# Designing a Minibinder for the Large Subunit of Molybdopterin Converting Factor

The target is the large subunit of molybdopterin converting factor from *Corynebacterium*.

Target sequence: MSTNPADPSYVAQDTGVLLGAEISNQPLQAPDISTPTMGAVVRFDGIVRNHDGGHGGVELLTYTCHPSAPQRIQEVAEEVLKDHPDVRLWCAHRIGDLQVGDAAFIVLAASAHRQAAFDAASTLADRVKAEVPIWKEQQFNDGNATWVGLE

Starting binder, 66 residues: MTPKELKELNEKLLKAAAKRAEKRGFTVTYSKVSPALAFAERKDGLRLWVWAENGRIKIAEAPDDY

Modelled complex:
Amino acid sequence: MSTNPADPSYVAQDTGVLLGAEISNQPLQAPDISTPTMGAVVRFDGIVRNHDGGHGGVELLTYTCHPSAPQRIQEVAEEVLKDHPDVRLWCAHRIGDLQVGDAAFIVLAASAHRQAAFDAASTLADRVKAEVPIWKEQQFNDGNATWVGLE
Amino acid sequence: MTPKELKELNEKLLKAAAKRAEKRGFTVTYSKVSPALAFAERKDGLRLWVWAENGRIKIAEAPDDY
Repeated sequence: MSTNPADPSYVAQDTGVLLGAEISNQPLQAPDISTPTMGAVVRFDGIVRNHDGGHGGVELLTYTCHPSAPQRIQEVAEEVLKDHPDVRLWCAHRIGDLQVGDAAFIVLAASAHRQAAFDAASTLADRVKAEVPIWKEQQFNDGNATWVGLE
Repeated sequence: MTPKELKELNEKLLKAAAKRAEKRGFTVTYSKVSPALAFAERKDGLRLWVWAENGRIKIAEAPDDY
């Protein structure tokens, strides 16, 4: 471990770290991602809202996932870290029954520089949404959805 | 049915469902990790997870609320 702040490895020794990428059936508990060498921390919270699809009165939202989701979220986070090697990363998505105000999804990114932390957090959030098979249970067809018959 | 036979059935069913989705304008991407799972996107922004389990096709909309 470098102890010399003028050494380029002083900051680098704390980067390239994935602290975790998890699917959890418990309330999410974000770790402390910061170190003394990281001047920027970015956090994204995906919070359950009191409305869904333009309808109010949402009280309970159930997330579930394909059995491959725990492996996929880990792989996606590792790939994002490879593309953003100057950061520390963590994310988790909650499954099960959630109430208004509960965090469904949390992303943390830390870096020595603000833009690097923002870029990594945004990329990780986007890729988890696009590539990890997690969904709301009440998204199944209740009527004349255009995808009826794909079964 | 053995677990292996069920796995093969699920994969076959998914491939058939993916072809039906393509005929309806979806671009389909198969999971590299789970061969009985695919993601289907259409130009109008509709995004679906499609998978097979226990010899049945399941479909869910990908989340868009965060």

Every structure and every verdict on binding below comes from computation, and no experiment stands behind any of them.

## The central strands and the first helix

The first candidate carries two swaps, methionine in place of Trp49 and phenylalanine in place of Ile59. With both in place, the binder appears to underperform the best design so far by a wide margin in the prediction, so the starting design is kept. Trp49, on the binder's third strand, lies against the target's Glu131, Val132, Pro133 and Trp135. Methionine keeps Pro133 and Trp135 and adds Ile134, but loses the other two. Phe59, on strand 4, trades Leu150 for a broader patch that includes the target's Asn141, Asn144 and Ala145, and still touches Trp147. The loss of a large aromatic surface at 49 may matter, but this pair cannot separate the two swaps.

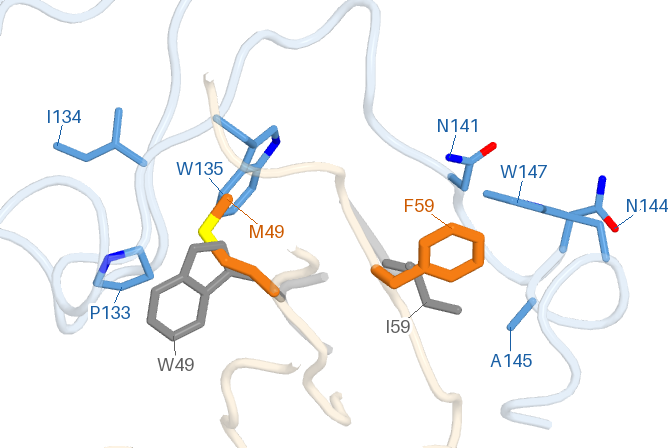
Methionine in place of Trp49 and phenylalanine in place of Ile59, near target residues Pro133, Ile134, Trp135, Asn141, Asn144, Ala145 and Trp147; the old side chains are gray, the new ones orange and the target's residues blue. The close-ups each come from a single predicted structure, whose polar contacts are dashed; the text counts only contacts that most of the models share.

The next candidate has methionine in place of Arg24. In our computational screen, this swap was predicted to leave binding about unchanged, and the starting design stays in front. Arg24, on helix 1, hydrogen-bonds to the backbone of the target's Val148. Methionine gives that up and rests on the target's Trp147 and Leu150 instead. Hydrophobic contact probably makes up for the lost polar one.

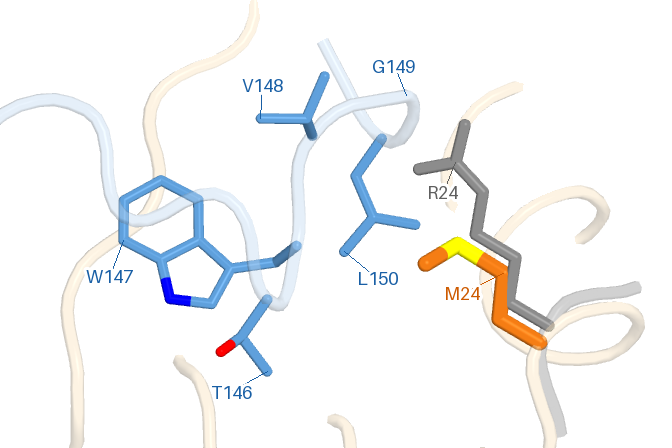
Methionine in place of Arg24, near target residues Thr146, Trp147, Val148, Gly149 and Leu150.

Another candidate combines histidine in place of Arg20 with tryptophan in place of Glu61. The pair is expected to lower affinity for the target, and it is not carried forward. Arg20, on helix 1, reaches the backbone of the target's Leu150 and Glu151. His20 loses those hydrogen bonds and sits against Trp147. On strand 4, Glu61 makes only slight contact at this stage, while Trp61 packs on the target's Gln139 and pairs with it backbone to backbone. The shorter histidine may be a poor stand-in for arginine's long reach, though either swap could be responsible.

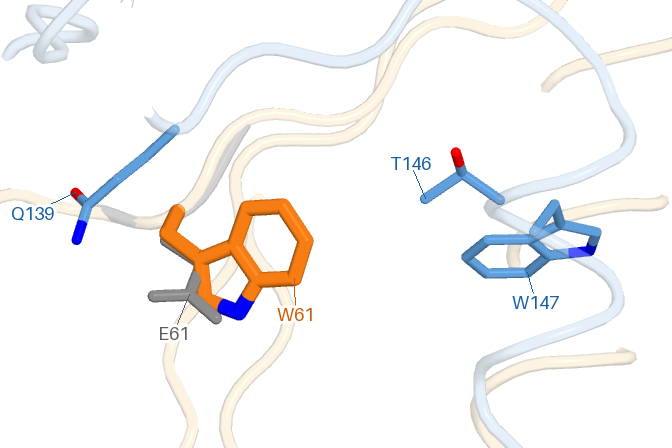
Tryptophan in place of Glu61, near target residues Gln139, Thr146 and Trp147.

Lysine in place of Leu46 comes next. With this swap in place, the binder appears to match the best design so far, as modelled, and the starting design is retained. Leu46, on strand 3, only grazes the target's Thr146, and Lys46 settles on no lasting contact at all. The likely reason for the small effect is that this side chain does little at the interface in either form.

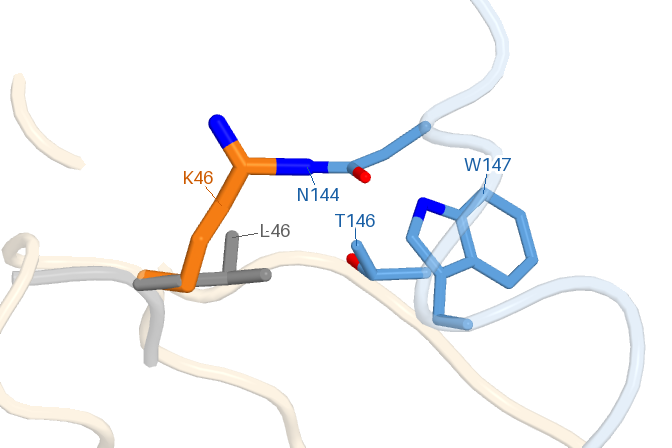
Lysine in place of Leu46, near target residues Asn144, Thr146 and Trp147.

## The second strand and the loop before it

Now valine stands in place of Leu37. In our computational screen, this swap was predicted to weaken binding, and the starting design remains the reference. Leu37, on strand 2, packs on the target's His66 and Pro133, and so does Val37. The contact list therefore does not explain the drop. Valine is smaller, so it may simply fill the space less well.

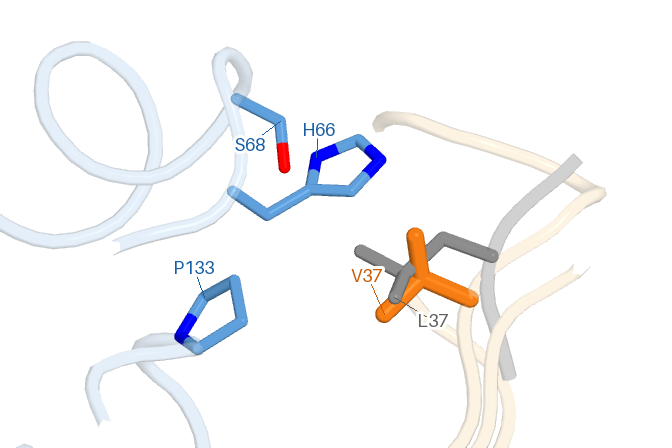
Valine in place of Leu37, near target residues His66, Ser68 and Pro133.

On strand 3, phenylalanine goes in place of Leu48. The swap is expected to leave affinity for the target about intact, and the starting design is kept. Leu48 packs on the target's Trp147, whereas Phe48 has only a light touch on Leu150. Elsewhere the binder's Asp65 loses its salt bridge with the target's Lys136. Why these losses cost so little is not clear from the contacts.

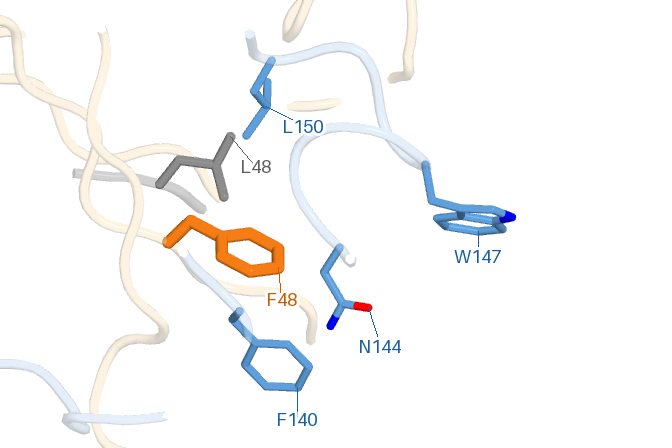
Phenylalanine in place of Leu48, near target residues Phe140, Asn144, Trp147 and Leu150.

Tyrosine in place of Val33 is tried in the loop ahead of strand 2. With this swap in place, the binder appears to underperform the best design so far, according to the prediction, and the starting design stands. Val33 packs on the target's Gln71 and Arg72, while Tyr33 keeps only Arg72. Nearby, the binder's Ser34 gains a hydrogen bond to the target's Ser68. The larger ring may fit this spot less comfortably than compact valine.

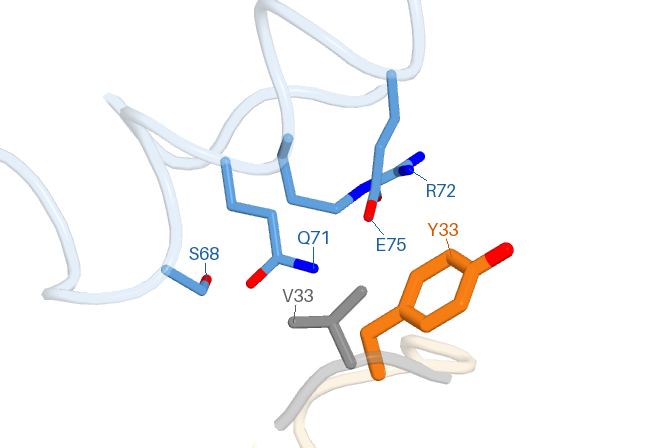
Tyrosine in place of Val33, near target residues Ser68, Gln71, Arg72 and Glu75.

## Small residues facing the target

A further candidate puts leucine in place of Ala21 and valine in place of Ala60. In our computational screen, the pair was predicted to weaken binding, so neither swap is kept. Ala21, on helix 1, barely meets the target's Leu150, and Leu21 packs on it properly. Ala60, on strand 4, packs on the target's Trp135 and Phe140, as does Val60. These local contacts look no poorer than before, so they leave the result unexplained. Added bulk may crowd the fit, at one position or both.

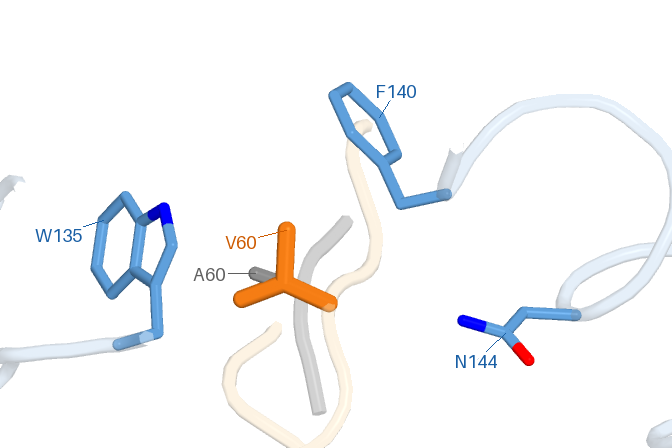
Valine in place of Ala60, near target residues Trp135, Phe140 and Asn144.

Two acids arrive together in the next candidate, aspartate in place of Leu37 and glutamate in place of Ala60. The pair is expected to lower affinity for the target severely, and the starting design is still the one to build on. Leu37 packs on the target's His66 and Pro133, and Ala60 on Trp135 and Phe140. Neither acid can be placed with confidence in the model. Charge set among largely hydrophobic contacts is a plausible cause, but the share of each swap is unknown.

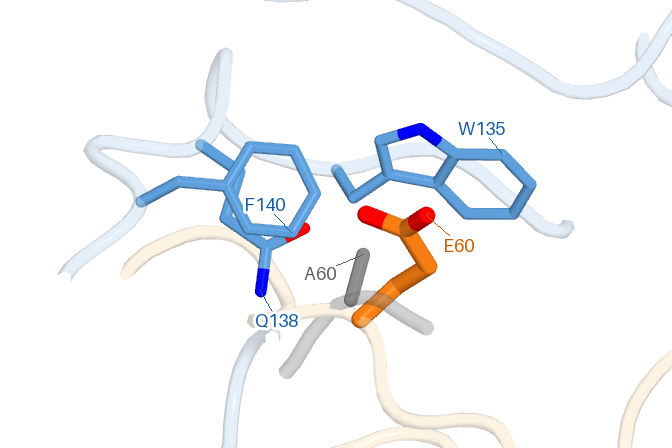
Glutamate in place of Ala60, near target residues Trp135, Gln138 and Phe140.

## Tryptophan 49 and the target strand it covers

Here methionine in place of Trp49 is tested alone. With this swap in place, the binder appears to fall far short of the best design so far in the prediction, and the starting design is kept. As in the earlier pair, Met49 touches the target's Pro133, Ile134 and Trp135 but leaves Glu131 and Val132. This swap is damaging by itself, which fits the idea that the broad aromatic surface matters here. It still leaves the effect of Phe59 open.

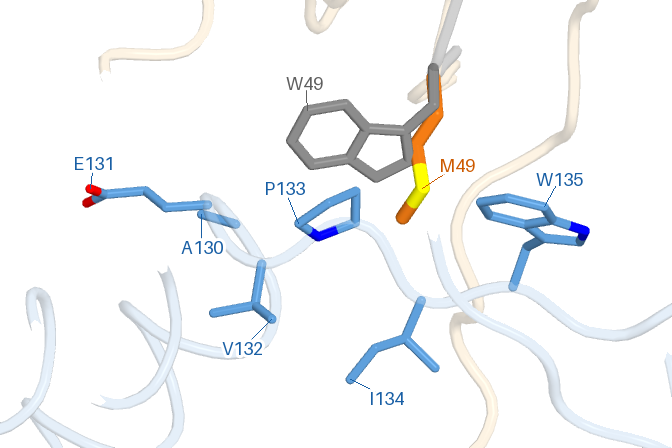
Methionine in place of Trp49, near target residues Ala130, Glu131, Val132, Pro133, Ile134 and Trp135.

Lysine in place of Val33 is then paired with phenylalanine in place of Trp49. In our computational screen, this combination was predicted to weaken binding greatly, and it is dropped. Lys33 packs on the target's Arg72 and Glu75. Phe49 holds on to Val132, Pro133 and Trp135 but loses Glu131. Phenylalanine is aromatic yet smaller than tryptophan, so size may count as well as aromaticity, though Lys33 could share the blame.

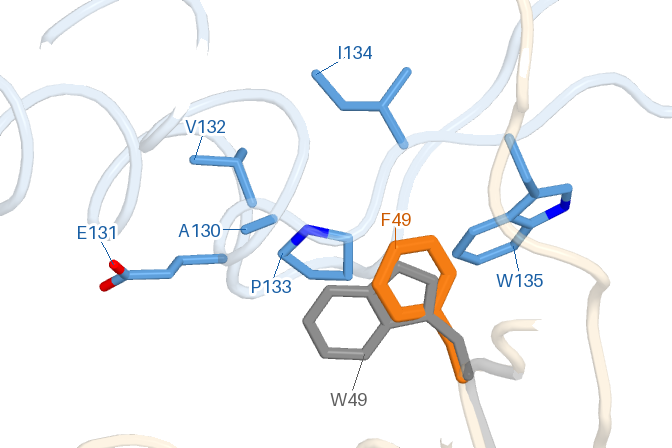
Phenylalanine in place of Trp49, near target residues Ala130, Glu131, Val132, Pro133, Ile134 and Trp135.

## The C-terminal tail and the end of strand 4

In the binder's tail, asparagine goes in place of Asp65. The swap is expected to raise affinity for the target, and this candidate becomes the best design so far. Asp65 hydrogen-bonds to the target's Tyr63 and forms a salt bridge with Lys136, but it also sits close to Asp52, another negative charge. Asn65 keeps the bond to Tyr63 and gives up the salt bridge. Relief from the repulsion near Asp52 may outweigh that loss.

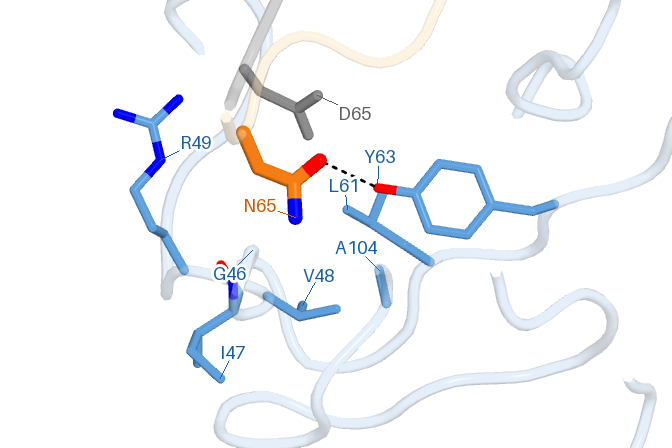
Asparagine in place of Asp65, near target residues Gly46, Ile47, Val48, Arg49, Leu61, Tyr63 and Ala104.

Building on Asn65, a candidate takes serine in place of Leu37 and methionine in place of Tyr66. With both in place, the binder appears to underperform the best design so far by a large margin, as modelled, and the Asn65 design stays. Ser37 finds no steady partner on the target. Tyr66 packs on the target's Phe44, Gly46, His93, Phe105 and Lys129 and hydrogen-bonds to His93. Met66 still packs on His93, Phe105 and Lys129, but it cannot offer a hydroxyl, and the bond to His93 is gone. Both positions lose something, so the damage cannot be assigned to either.

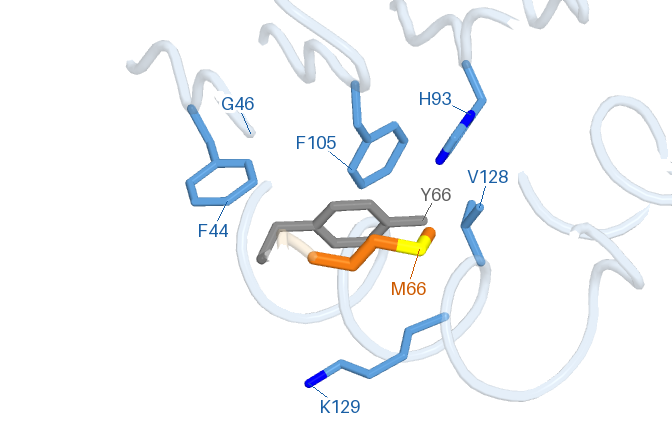
Methionine in place of Tyr66, near target residues Phe44, Gly46, His93, Phe105, Val128 and Lys129.

Asparagine in place of Glu61 follows, at the end of strand 4. In our computational screen, this swap was predicted to weaken binding greatly, and the Asn65 design is retained. In that design Glu61 forms a salt bridge with the target's Lys136, pairs with it through the backbone and packs on Trp147. Asn61 only brushes Trp135 and Asn141. Losing the negative charge opposite Lys136 is a likely reason.

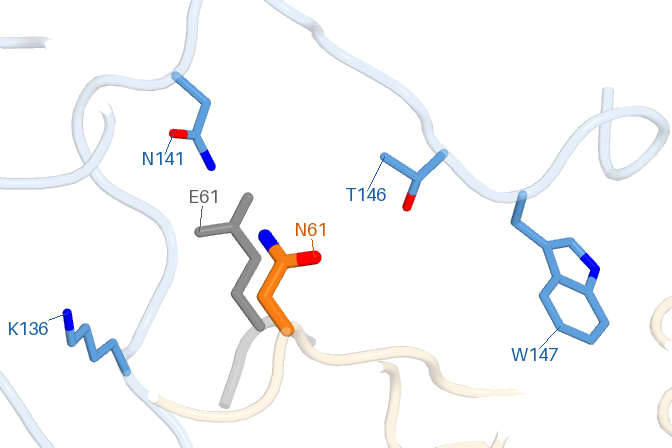
Asparagine in place of Glu61, near target residues Lys136, Asn141, Thr146 and Trp147.

## The loop beside Arg72 and the edges of the sheet

This candidate has leucine in place of Val33 and valine in place of Ile59. The pair is expected to lower affinity for the target, and the Asn65 design remains the best so far. Leu33 reaches more of the target than Val33 did, adding Ser68 and Glu75 to Gln71 and Arg72. Val59 keeps Leu150 but loses Trp147. The smaller side chain at 59 may leave Trp147 less well covered, although the swap at 33 could also contribute.

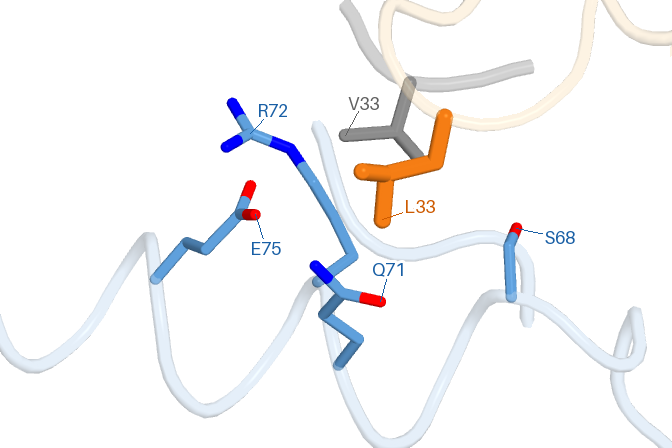
Leucine in place of Val33, near target residues Ser68, Gln71, Arg72 and Glu75.

Arginine in place of Ser34 is joined by valine in place of Leu46. With these swaps in place, the binder appears to underperform the best design so far in the prediction, and neither is kept. Ser34 hydrogen-bonds to the target's Ser68, while Arg34 merely packs on it. Residue 46 has no steady contact before or after. Arg20 also loses its contacts with the target's Gly149 and Leu150. The larger, charged side chain at 34 may disturb the fit, but the pair leaves this unproven.

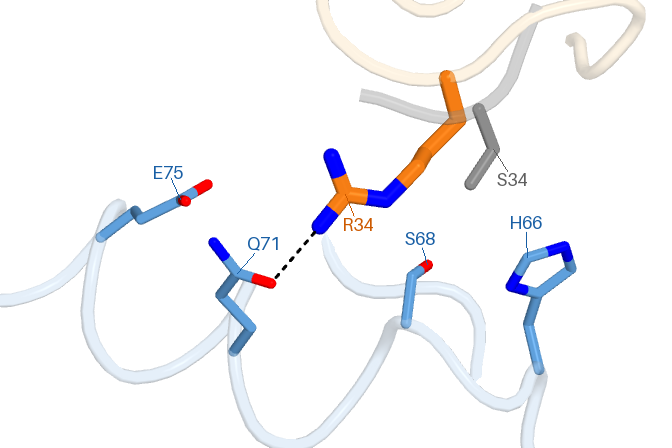
Arginine in place of Ser34, near target residues His66, Ser68, Gln71 and Glu75.

In the loop after strand 4, glutamate goes in place of Pro63. In our computational screen, this swap was predicted to weaken binding, so the Asn65 design holds its place. Pro63 packs on the target's Tyr63 and Ile134. Glu63 gains a hydrogen bond to Tyr63 but loses Ile134. A charged side chain is probably a poor match for that hydrophobic neighbor.

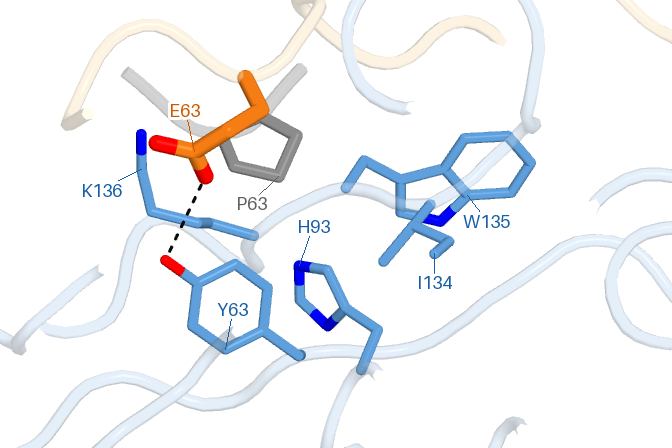
Glutamate in place of Pro63, near target residues Tyr63, His93, Ile134, Trp135 and Lys136.

The last candidate combines alanine in place of Arg24 with valine in place of Ser34. The pair is expected to raise affinity for the target, and it becomes the best design so far. Arg24 gives up its hydrogen bond to the backbone of the target's Val148, and Ala24 packs on Trp147. Val34 loses the hydrogen bond to Ser68 but packs on both Ser68 and Arg72. The binder also shifts its pose: Ala21 and Phe26 now meet Trp147, and Arg20 forms a salt bridge with the target's Asp142. More hydrophobic contact may explain the gain, but the two swaps were never separated.

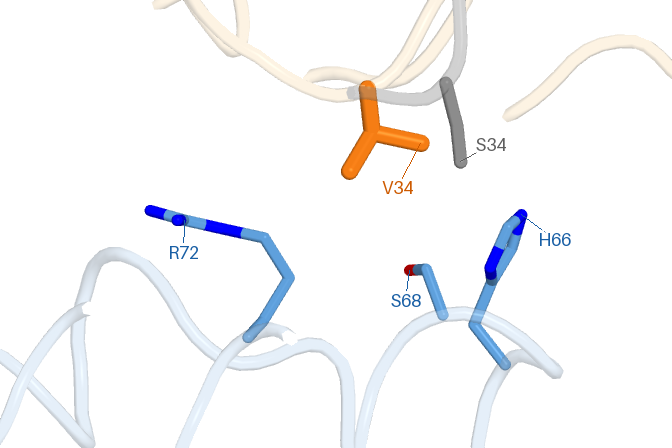
Valine in place of Ser34, near target residues His66, Ser68 and Arg72.

## The finished interface

The overall best is this last candidate, with Ala24, Val34 and Asn65. It is predicted to be far better than the starting design.

Final binder: MTPKELKELNEKLLKAAAKRAEKAGFTVTYSKVVPALAFAERKDGLRLWVWAENGRIKIAEAPDNY

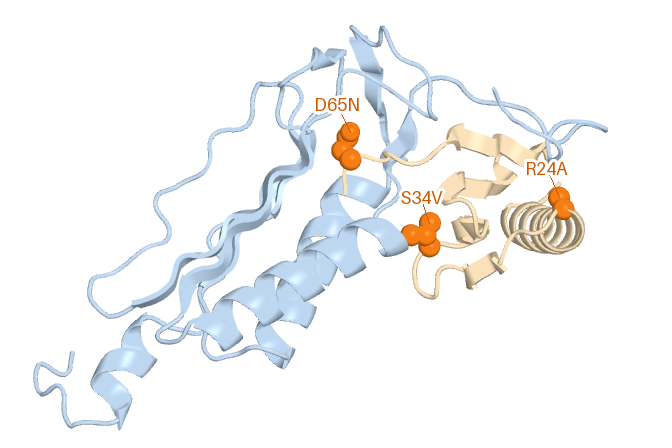
The whole final complex, with the target in pale blue, the binder in pale orange, and the side chains that differ from the start, Ala24, Val34 and Asn65, as orange spheres.

## What this target wants from a binder

The predictions favor a broad aromatic side chain at position 49, lying over the target's stretch from Ala130 to Trp135. Methionine alone does great harm there, and phenylalanine fares no better in a pair. Position 37 favors leucine: valine alone is worse, and serine and aspartate appear only in pairs that fail badly.

Position 61 favors glutamate, facing Lys136. Position 65 favors a neutral polar side chain that can bond to Tyr63 without adding negative charge near Asp52. So the value of an acid depends on its exact neighbors. Tyrosine at 66 looks worth keeping for its contacts with His93 and Phe105, though its replacement was tested only alongside another swap.

Proline at 63 is favored over glutamate, and compact valine at 33 over tyrosine. Lysine and leucine at 33 also lose, but only in pairs. Small hydrophobic residues at 24 and 34 suit the final pose as a combination. Positions 46 and 48 tolerate at least one change each, which makes them gentler places to explore.

What the predictions advise against is trimming the large hydrophobic contacts, placing charge against Ile134, or adding bulk at 21 and 60 without testing each swap alone.